Nanobody substitutions against ribosomal protein bL25

Target, large ribosomal subunit protein bL25 from Candidatus Kaiserbacteria: MKSVKNTIYFISVFSMTITLEALPRVVKSNEARRLRRAGRVPAIVYGRTQSPTTISVEGAAFSKVLKEAGESTVVELSVNGTKMPTLVHALAHSALDNSFEHIDFLVVDATQKVQVDVPIIFVGEAPAEKLGVITKVLHEIHVEALPADLPHDITVDLSSLIDLTSNIRVKDLVAPQGVVFLHDPEQVVVAVTAQAEEEETPVAESQPEPELATNKKKETSETPA

Starting nanobody: QVQLQESGGGLVQAGGSLRLSCAASGSFSRVPDMGWYRQAPGKQRELVAAISSRRIIEYANSVKGRFTISRDNAANTVYLQMNSLKPEDTAVYYCNVIVLGYDGDVGEYWGQGTQVTVSS

Predicted complex (target, then binder):
Amino acid sequence: MKSVKNTIYFISVFSMTITLEALPRVVKSNEARRLRRAGRVPAIVYGRTQSPTTISVEGAAFSKVLKEAGESTVVELSVNGTKMPTLVHALAHSALDNSFEHIDFLVVDATQKVQVDVPIIFVGEAPAEKLGVITKVLHEIHVEALPADLPHDITVDLSSLIDLTSNIRVKDLVAPQGVVFLHDPEQVVVAVTAQAEEEETPVAESQPEPELATNKKKETSETPA
Amino acid sequence: QVQLQESGGGLVQAGGSLRLSCAASGSFSRVPDMGWYRQAPGKQRELVAAISSRRIIEYANSVKGRFTISRDNAANTVYLQMNSLKPEDTAVYYCNVIVLGYDGDVGEYWGQGTQVTVSS
Repeated sequence: MKSVKNTIYFISVFSMTITLEALPRVVKSNEARRLRRAGRVPAIVYGRTQSPTTISVEGAAFSKVLKEAGESTVVELSVNGTKMPTLVHALAHSALDNSFEHIDFLVVDATQKVQVDVPIIFVGEAPAEKLGVITKVLHEIHVEALPADLPHDITVDLSSLIDLTSNIRVKDLVAPQGVVFLHDPEQVVVAVTAQAEEEETPVAESQPEPELATNKKKETSETPA
Repeated sequence: QVQLQESGGGLVQAGGSLRLSCAASGSFSRVPDMGWYRQAPGKQRELVAAISSRRIIEYANSVKGRFTISRDNAANTVYLQMNSLKPEDTAVYYCNVIVLGYDGDVGEYWGQGTQVTVSS
């Protein structure tokens, strides 16, 4: 008898809140290099309720958090047992081996909404590409949400762009749960633009038009100026 | 070294509007985070609004919907548009600028404050 029961399995994998342990540090000459050699990453935690505090985190632990939570989601930072909900505000990499050089953690209030620019990821193929040019008007969308509800990105499927009159507007997007788009609903996200017909420029055939205004040539140059 | 130039405060009647501005000048290694705090007599300084270098924006609950923070990165200037002002908004308003270094250096700068007085 195979006794694999998966009910709890489907219910319990929801939490993306991962606690990352951090140690306060005192900035000293060469300390950052020494920390990195020991596998730790120098960081700063700051925010409206947190005076900027220099800390360090274990690089391997941070890599795991980043892989599971991403940069735009909340990381619960623990500093001497004090837990703070944070966003990874900035992340610097070594140019040599792509290891982490420095992290900025922005403390947020988990109970208050924030406004953030979220990138748009375009997917699929637009049938209208055979007819015209796909013009991506927005590359980010400004949203308001609780920190825990912030998405990594907003996906826009181009497959609905079937002819030269097709477009996708903000109102056509499905907002993730807890997310409000802060755009005019009629704002165009992506549209199909008719490919401009290349005109023959008959410059060689047009009448010579020497009517250059002399005041233009007073460019005495205008050049630099 | 960062210097802050605040402007826009003053006396206004309840229901009126004011626009605060704060220009930060100096050498910046990274785009700063900016914000506004206020302190009423006998009270602690409190956050009004903050805007990060990546335009992450937070408001105090007491001002949400009435105040709008914005920034001009080219001028390193932060603005606070204050609408529907109430006598409870009377306070000294302070510009706050935070500049983070990559090696743990932190520069936190405060304006000298501008008085906002809302009469009933």

The site lies mostly on target strands carrying Ile44, Tyr46, His89, Asp104, Leu106 and Val114 to Asp117, with Arg48, Pro52 and Gln112 in nearby loops. Numbering is sequential along each chain rather than by an antibody scheme. All structures and outcomes here are computed, and experiments could show something different.

Round 1. G101Y yields a binder predicted to grip the target far less firmly than the starting design. Gly101 in CDR3 only grazes target Ile44 and His102, and with tyrosine there the model cannot place the binder reliably. The loop may need glycine's flexibility or small size. The starting sequence remains the working design.

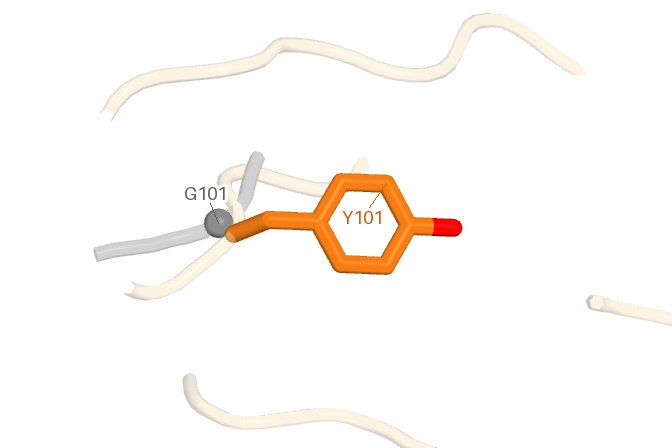
G101Y, with no target residue near enough to draw; close-ups show old side chains in gray, new ones in orange and target residues in blue. Only one of the repeated predictions is pictured each time, with dashes for its possible hydrogen bonds; the text counts only contacts that most of the models share.

Round 2. The I57T variant shows poorer predicted binding and is dropped. This CDR2 position hydrogen-bonds to target Gln115, backbone to backbone, with either residue. The contacts therefore do not explain the loss, though isoleucine's larger nonpolar side chain may matter.

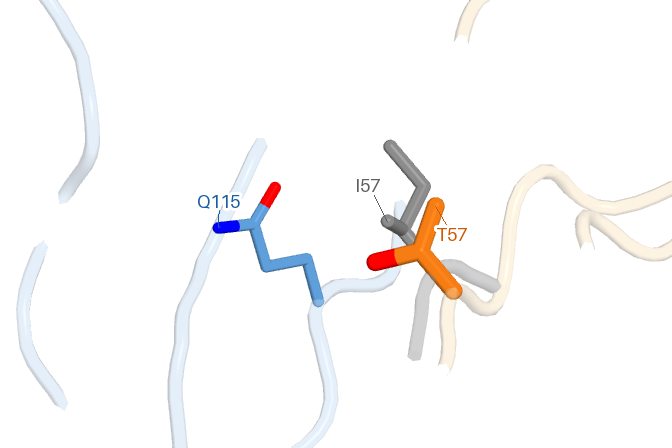
I57T beside target Gln115.

Round 3. According to the structural model, I56R with G104M sharply decreases binding, and the pair is discarded. Ile56 in CDR2 rests against target Leu106 and Val116, while Gly104 in CDR3 lies lightly against Arg25, Val27 and their neighbors on the target. The variant has no dependable placement. Burying a charge in a nonpolar patch could be responsible, as could adding bulk at the glycine.

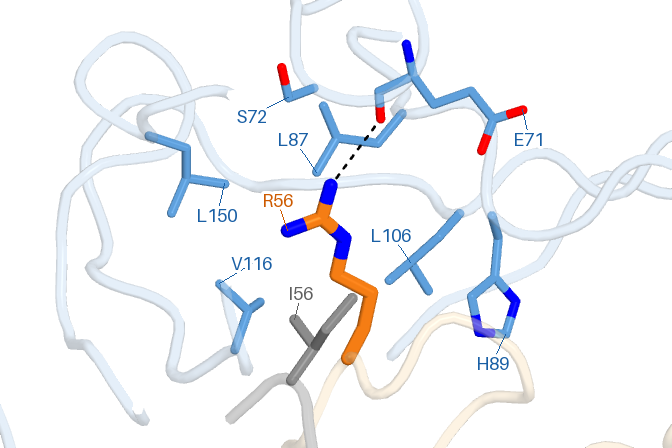
I56R among target residues including Leu87, His89, Leu106 and Val116.

Round 4. The predicted effect of Y59P with L100T is to reduce binding greatly, so neither is kept. Tyr59 in CDR2 brushes target Gln112 and Gln115, and Leu100 in CDR3 sits against target Ile44, Tyr46 and Asp104. The variant's position is uncertain. Proline may distort the binder's strand, and threonine offers less nonpolar surface than leucine.

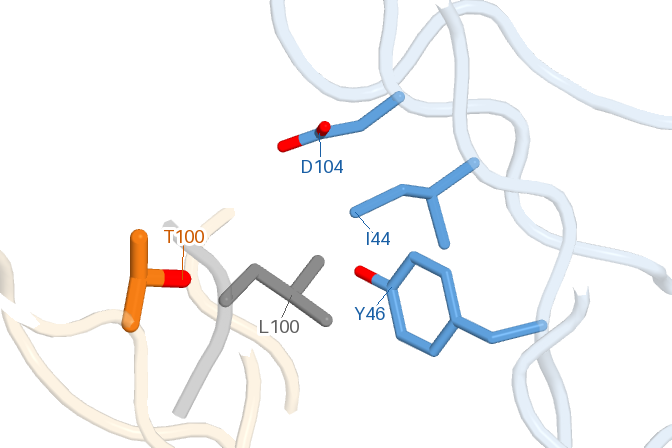
L100T, overlaid on the earlier design's pose, with target Ile44, Tyr46 and Asp104.

Round 5. R54E with Y59K gives a binder expected to hold the target much less firmly, and the working design stands. Arg54 in CDR2 lies against target His89 and hydrogen-bonds to its backbone, whereas Tyr59 makes only light contact. No reliable complex emerges. Glutamate cannot donate arginine's hydrogen bond, but losing the ring at 59 could also contribute.

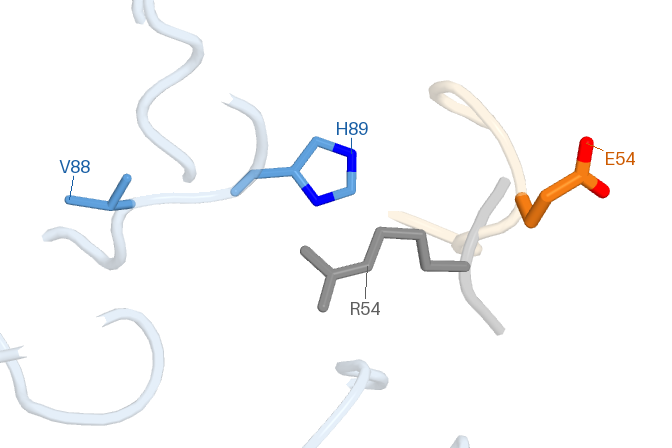
R54E near target Val88 and His89.

Round 6. The variant carrying R54F and R55G shows far poorer predicted binding and is set aside. Phenylalanine cannot reproduce Arg54's hydrogen bond to target His89, and glycine removes a CDR2 side chain that skims target Gln115 to Asp117. The model finds no convincing arrangement, and either change could be the cause.

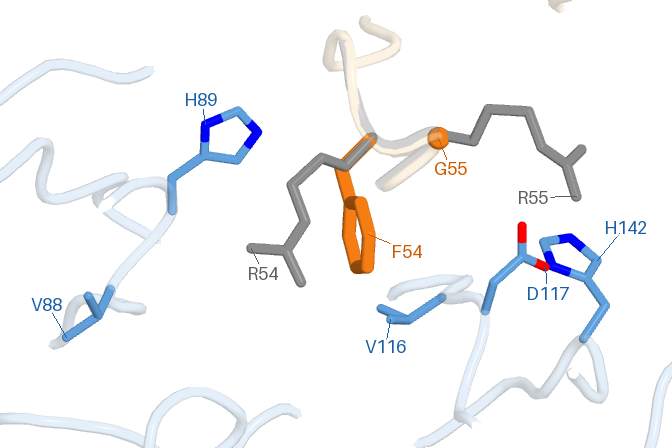
R54F and R55G, overlaid on the earlier design's pose, with target Val88, His89, Val116, Asp117 and His142.

Round 7. In the model, I57N with E58D greatly decreases binding, and both are rejected. Beside Ile57's backbone bond, Glu58 in CDR2 forms a salt bridge with target Arg48 and leans on target Val114. The variant cannot be docked with confidence. Aspartate may be too short for those contacts, and asparagine, like threonine earlier, makes position 57 polar.

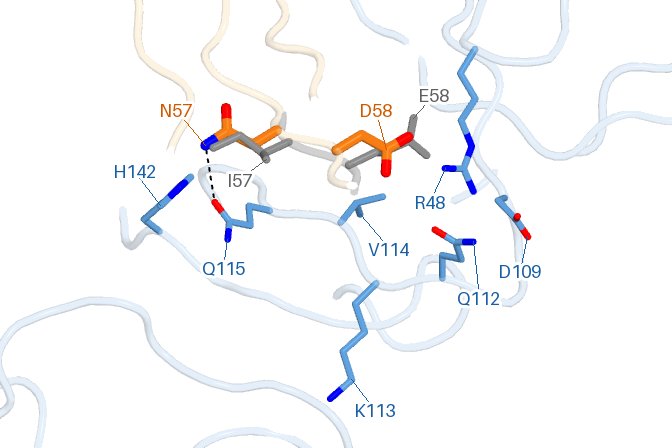
I57N and E58D with target residues including Arg48, Val114 and Gln115.

Round 8. Y102H does essentially nothing to predicted binding and is not adopted. The binder's Tyr102 in CDR3 touches target Ala92, while the histidine only grazes target Arg36 and His102. The binder shifts, bringing its Arg55 against target Asp117. The tyrosine's contact appears dispensable.

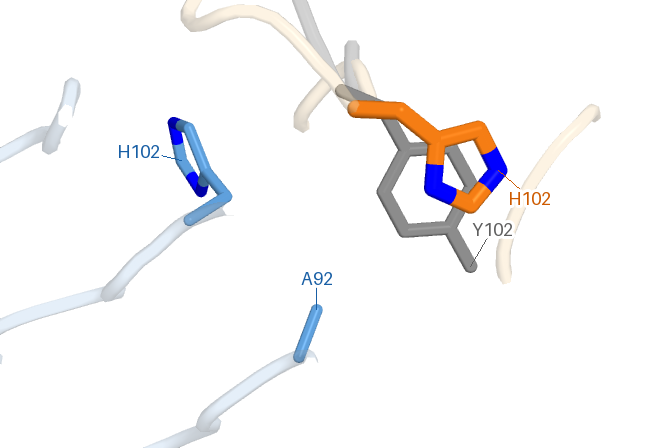
Y102H near target Ala92 and His102.

Round 9. R30S with R55G yields a binder predicted to grip far less firmly, and the working design is unchanged. Serine removes the salt bridge from Arg30 in CDR1 to target Asp104, and glycine again removes Arg55's light contacts. No trustworthy placement results. The lost bridge is a plausible cause, but R55G also featured in round 6 and may be harmful itself.

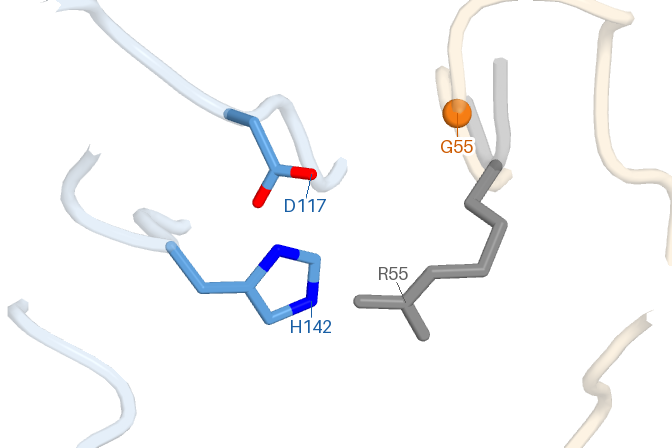
R55G near target Asp117 and His142.

Round 10. The variant with S53L and E58Y shows better predicted binding and becomes the working design. Position 53 in CDR2 only brushes target His89, before and after. Tyr58 gives up the salt bridge to target Arg48 and instead rests against target Gln112, hydrogen-bonding to it. As the binder shifts, its Arg30 gains a hydrogen bond to target His102. Its Pro32 settles against target Tyr46 with a backbone hydrogen bond, replacing the bond from binder Asp33 and the contact from binder Leu100.

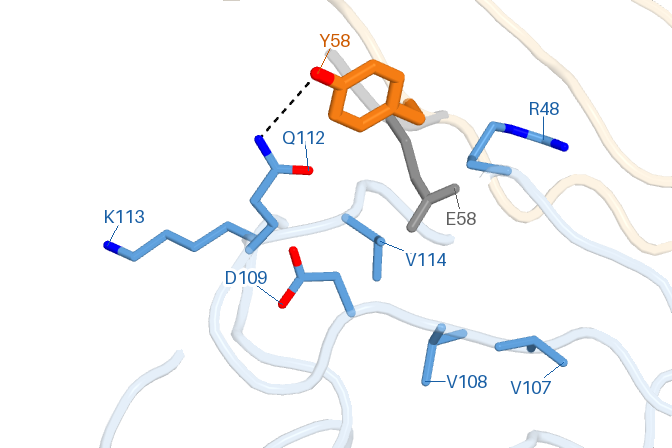
E58Y with target residues including Arg48, Gln112 and Val114.

Round 11. According to the model, the reversion L53S decreases binding, so Leu53 stays. Neither residue makes much contact with target His89. With serine, however, the new contacts of binder Arg30 and Pro32 disappear, and Asp33 and Leu100 return to target Tyr46. Leu53 thus seems to help indirectly, perhaps by influencing how the neighboring CDR1 sits.

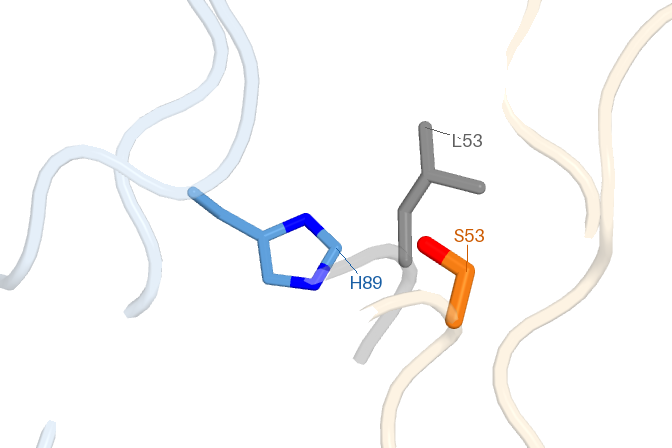
L53S beside target His89.

Round 12. What I57S with Y59L does to predicted binding is reduce it sharply, and the pair is dropped. Ser57 keeps the backbone bond to target Gln115 and adds another hydrogen bond to it. Leu59, though, loses the contact that Tyr59 now makes with that glutamine, and binder Ile56 comes away from target Leu106. The extra bond apparently cannot offset the lost packing.

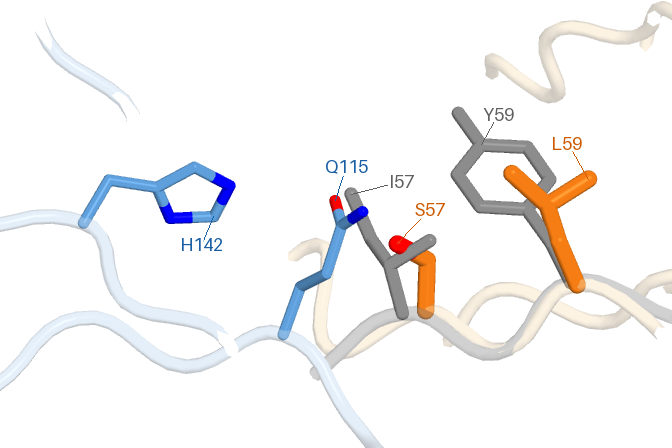
I57S and Y59L with target Gln115 and His142.

Round 13. S29L with Y102R yields a binder expected to grip more firmly, and both enter the working design. Neither position 29 in CDR1 nor 102 in CDR3 touches the target consistently, before or after. Elsewhere, binder Arg30 gains contact with target Leu91, and binder Glu108 with target Pro52. The benefit may be indirect and cannot be assigned to either substitution.

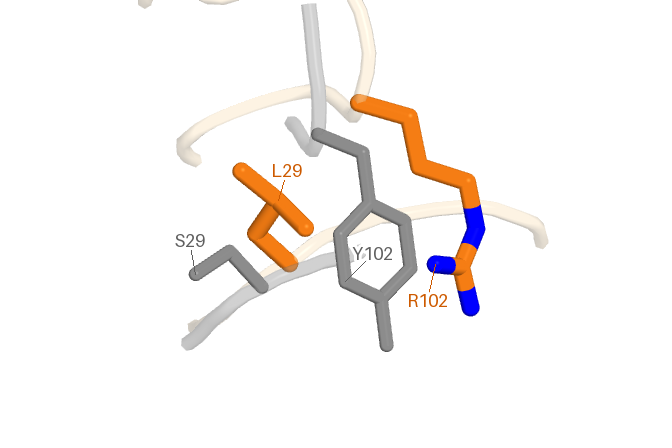
S29L and Y102R, with no target residue near enough to draw.

Round 14. The Y58R variant shows better predicted binding and is carried forward. In the working design, Tyr58 lies against target Arg48 and Gln112 and hydrogen-bonds to both. Arg58 gives these up and rests against target Leu106, plausibly using the nonpolar stretch of its long side chain. The contacts alone do not show why this trade is favorable.

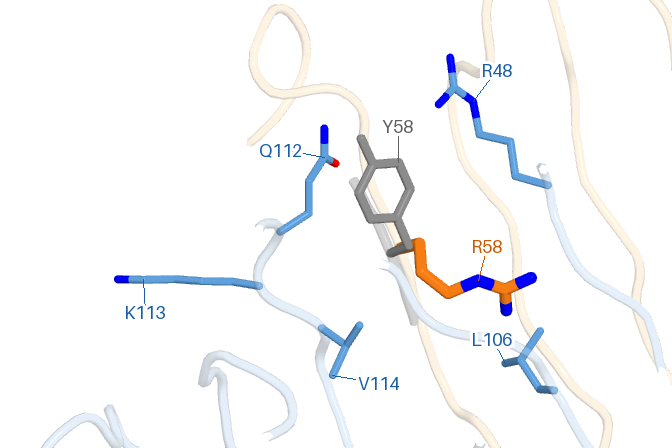
Y58R with target residues including Arg48, Leu106 and Gln112.

The best design carries S29L, S53L, E58R and Y102R. It is predicted to bind far better than the starting nanobody, and its interface is modelled with confidence.

Final sequence: QVQLQESGGGLVQAGGSLRLSCAASGSFLRVPDMGWYRQAPGKQRELVAAISLRRIIRYANSVKGRFTISRDNAANTVYLQMNSLKPEDTAVYYCNVIVLGRDGDVGEYWGQGTQVTVSS

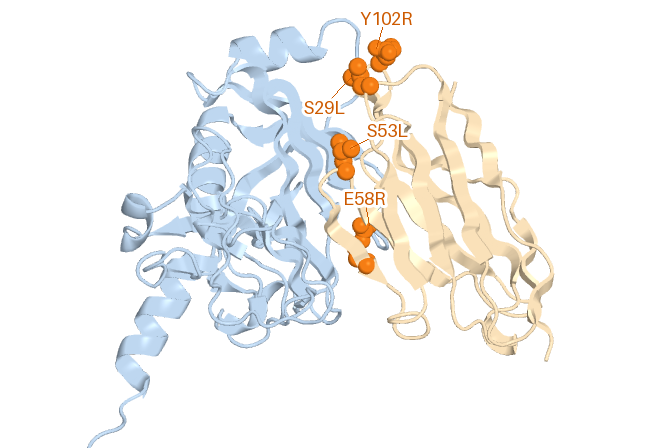
The final complex, with the target in pale blue, the binder in pale orange and side chains that differ from the start as orange spheres.

The predictions favor a binder whose CDR2 runs along target Gln115, with a backbone bond from Ile57, the Tyr59 ring alongside, and nonpolar Ile56 against target Leu87, Leu106 and Val116. In the final model, binder Arg30, Arg54, Arg55 and Lys64 pair with target Asp104, Glu71, Asp117 and Glu144, respectively. Binder Pro32, Ile98 and Val106 cover the patch formed by target Ile44, Tyr46 and Pro52. Leucine is preferred at binder position 53 and arginine over tyrosine at 58, where a salt bridge to target Arg48 appears unnecessary.

The predictions argue against tyrosine at binder position 101 and small polar residues at 57. Replacing binder Arg30, Arg54, Arg55, Ile56, Tyr59, Leu100 or Gly104 also looks risky, although those changes are tested only in pairs.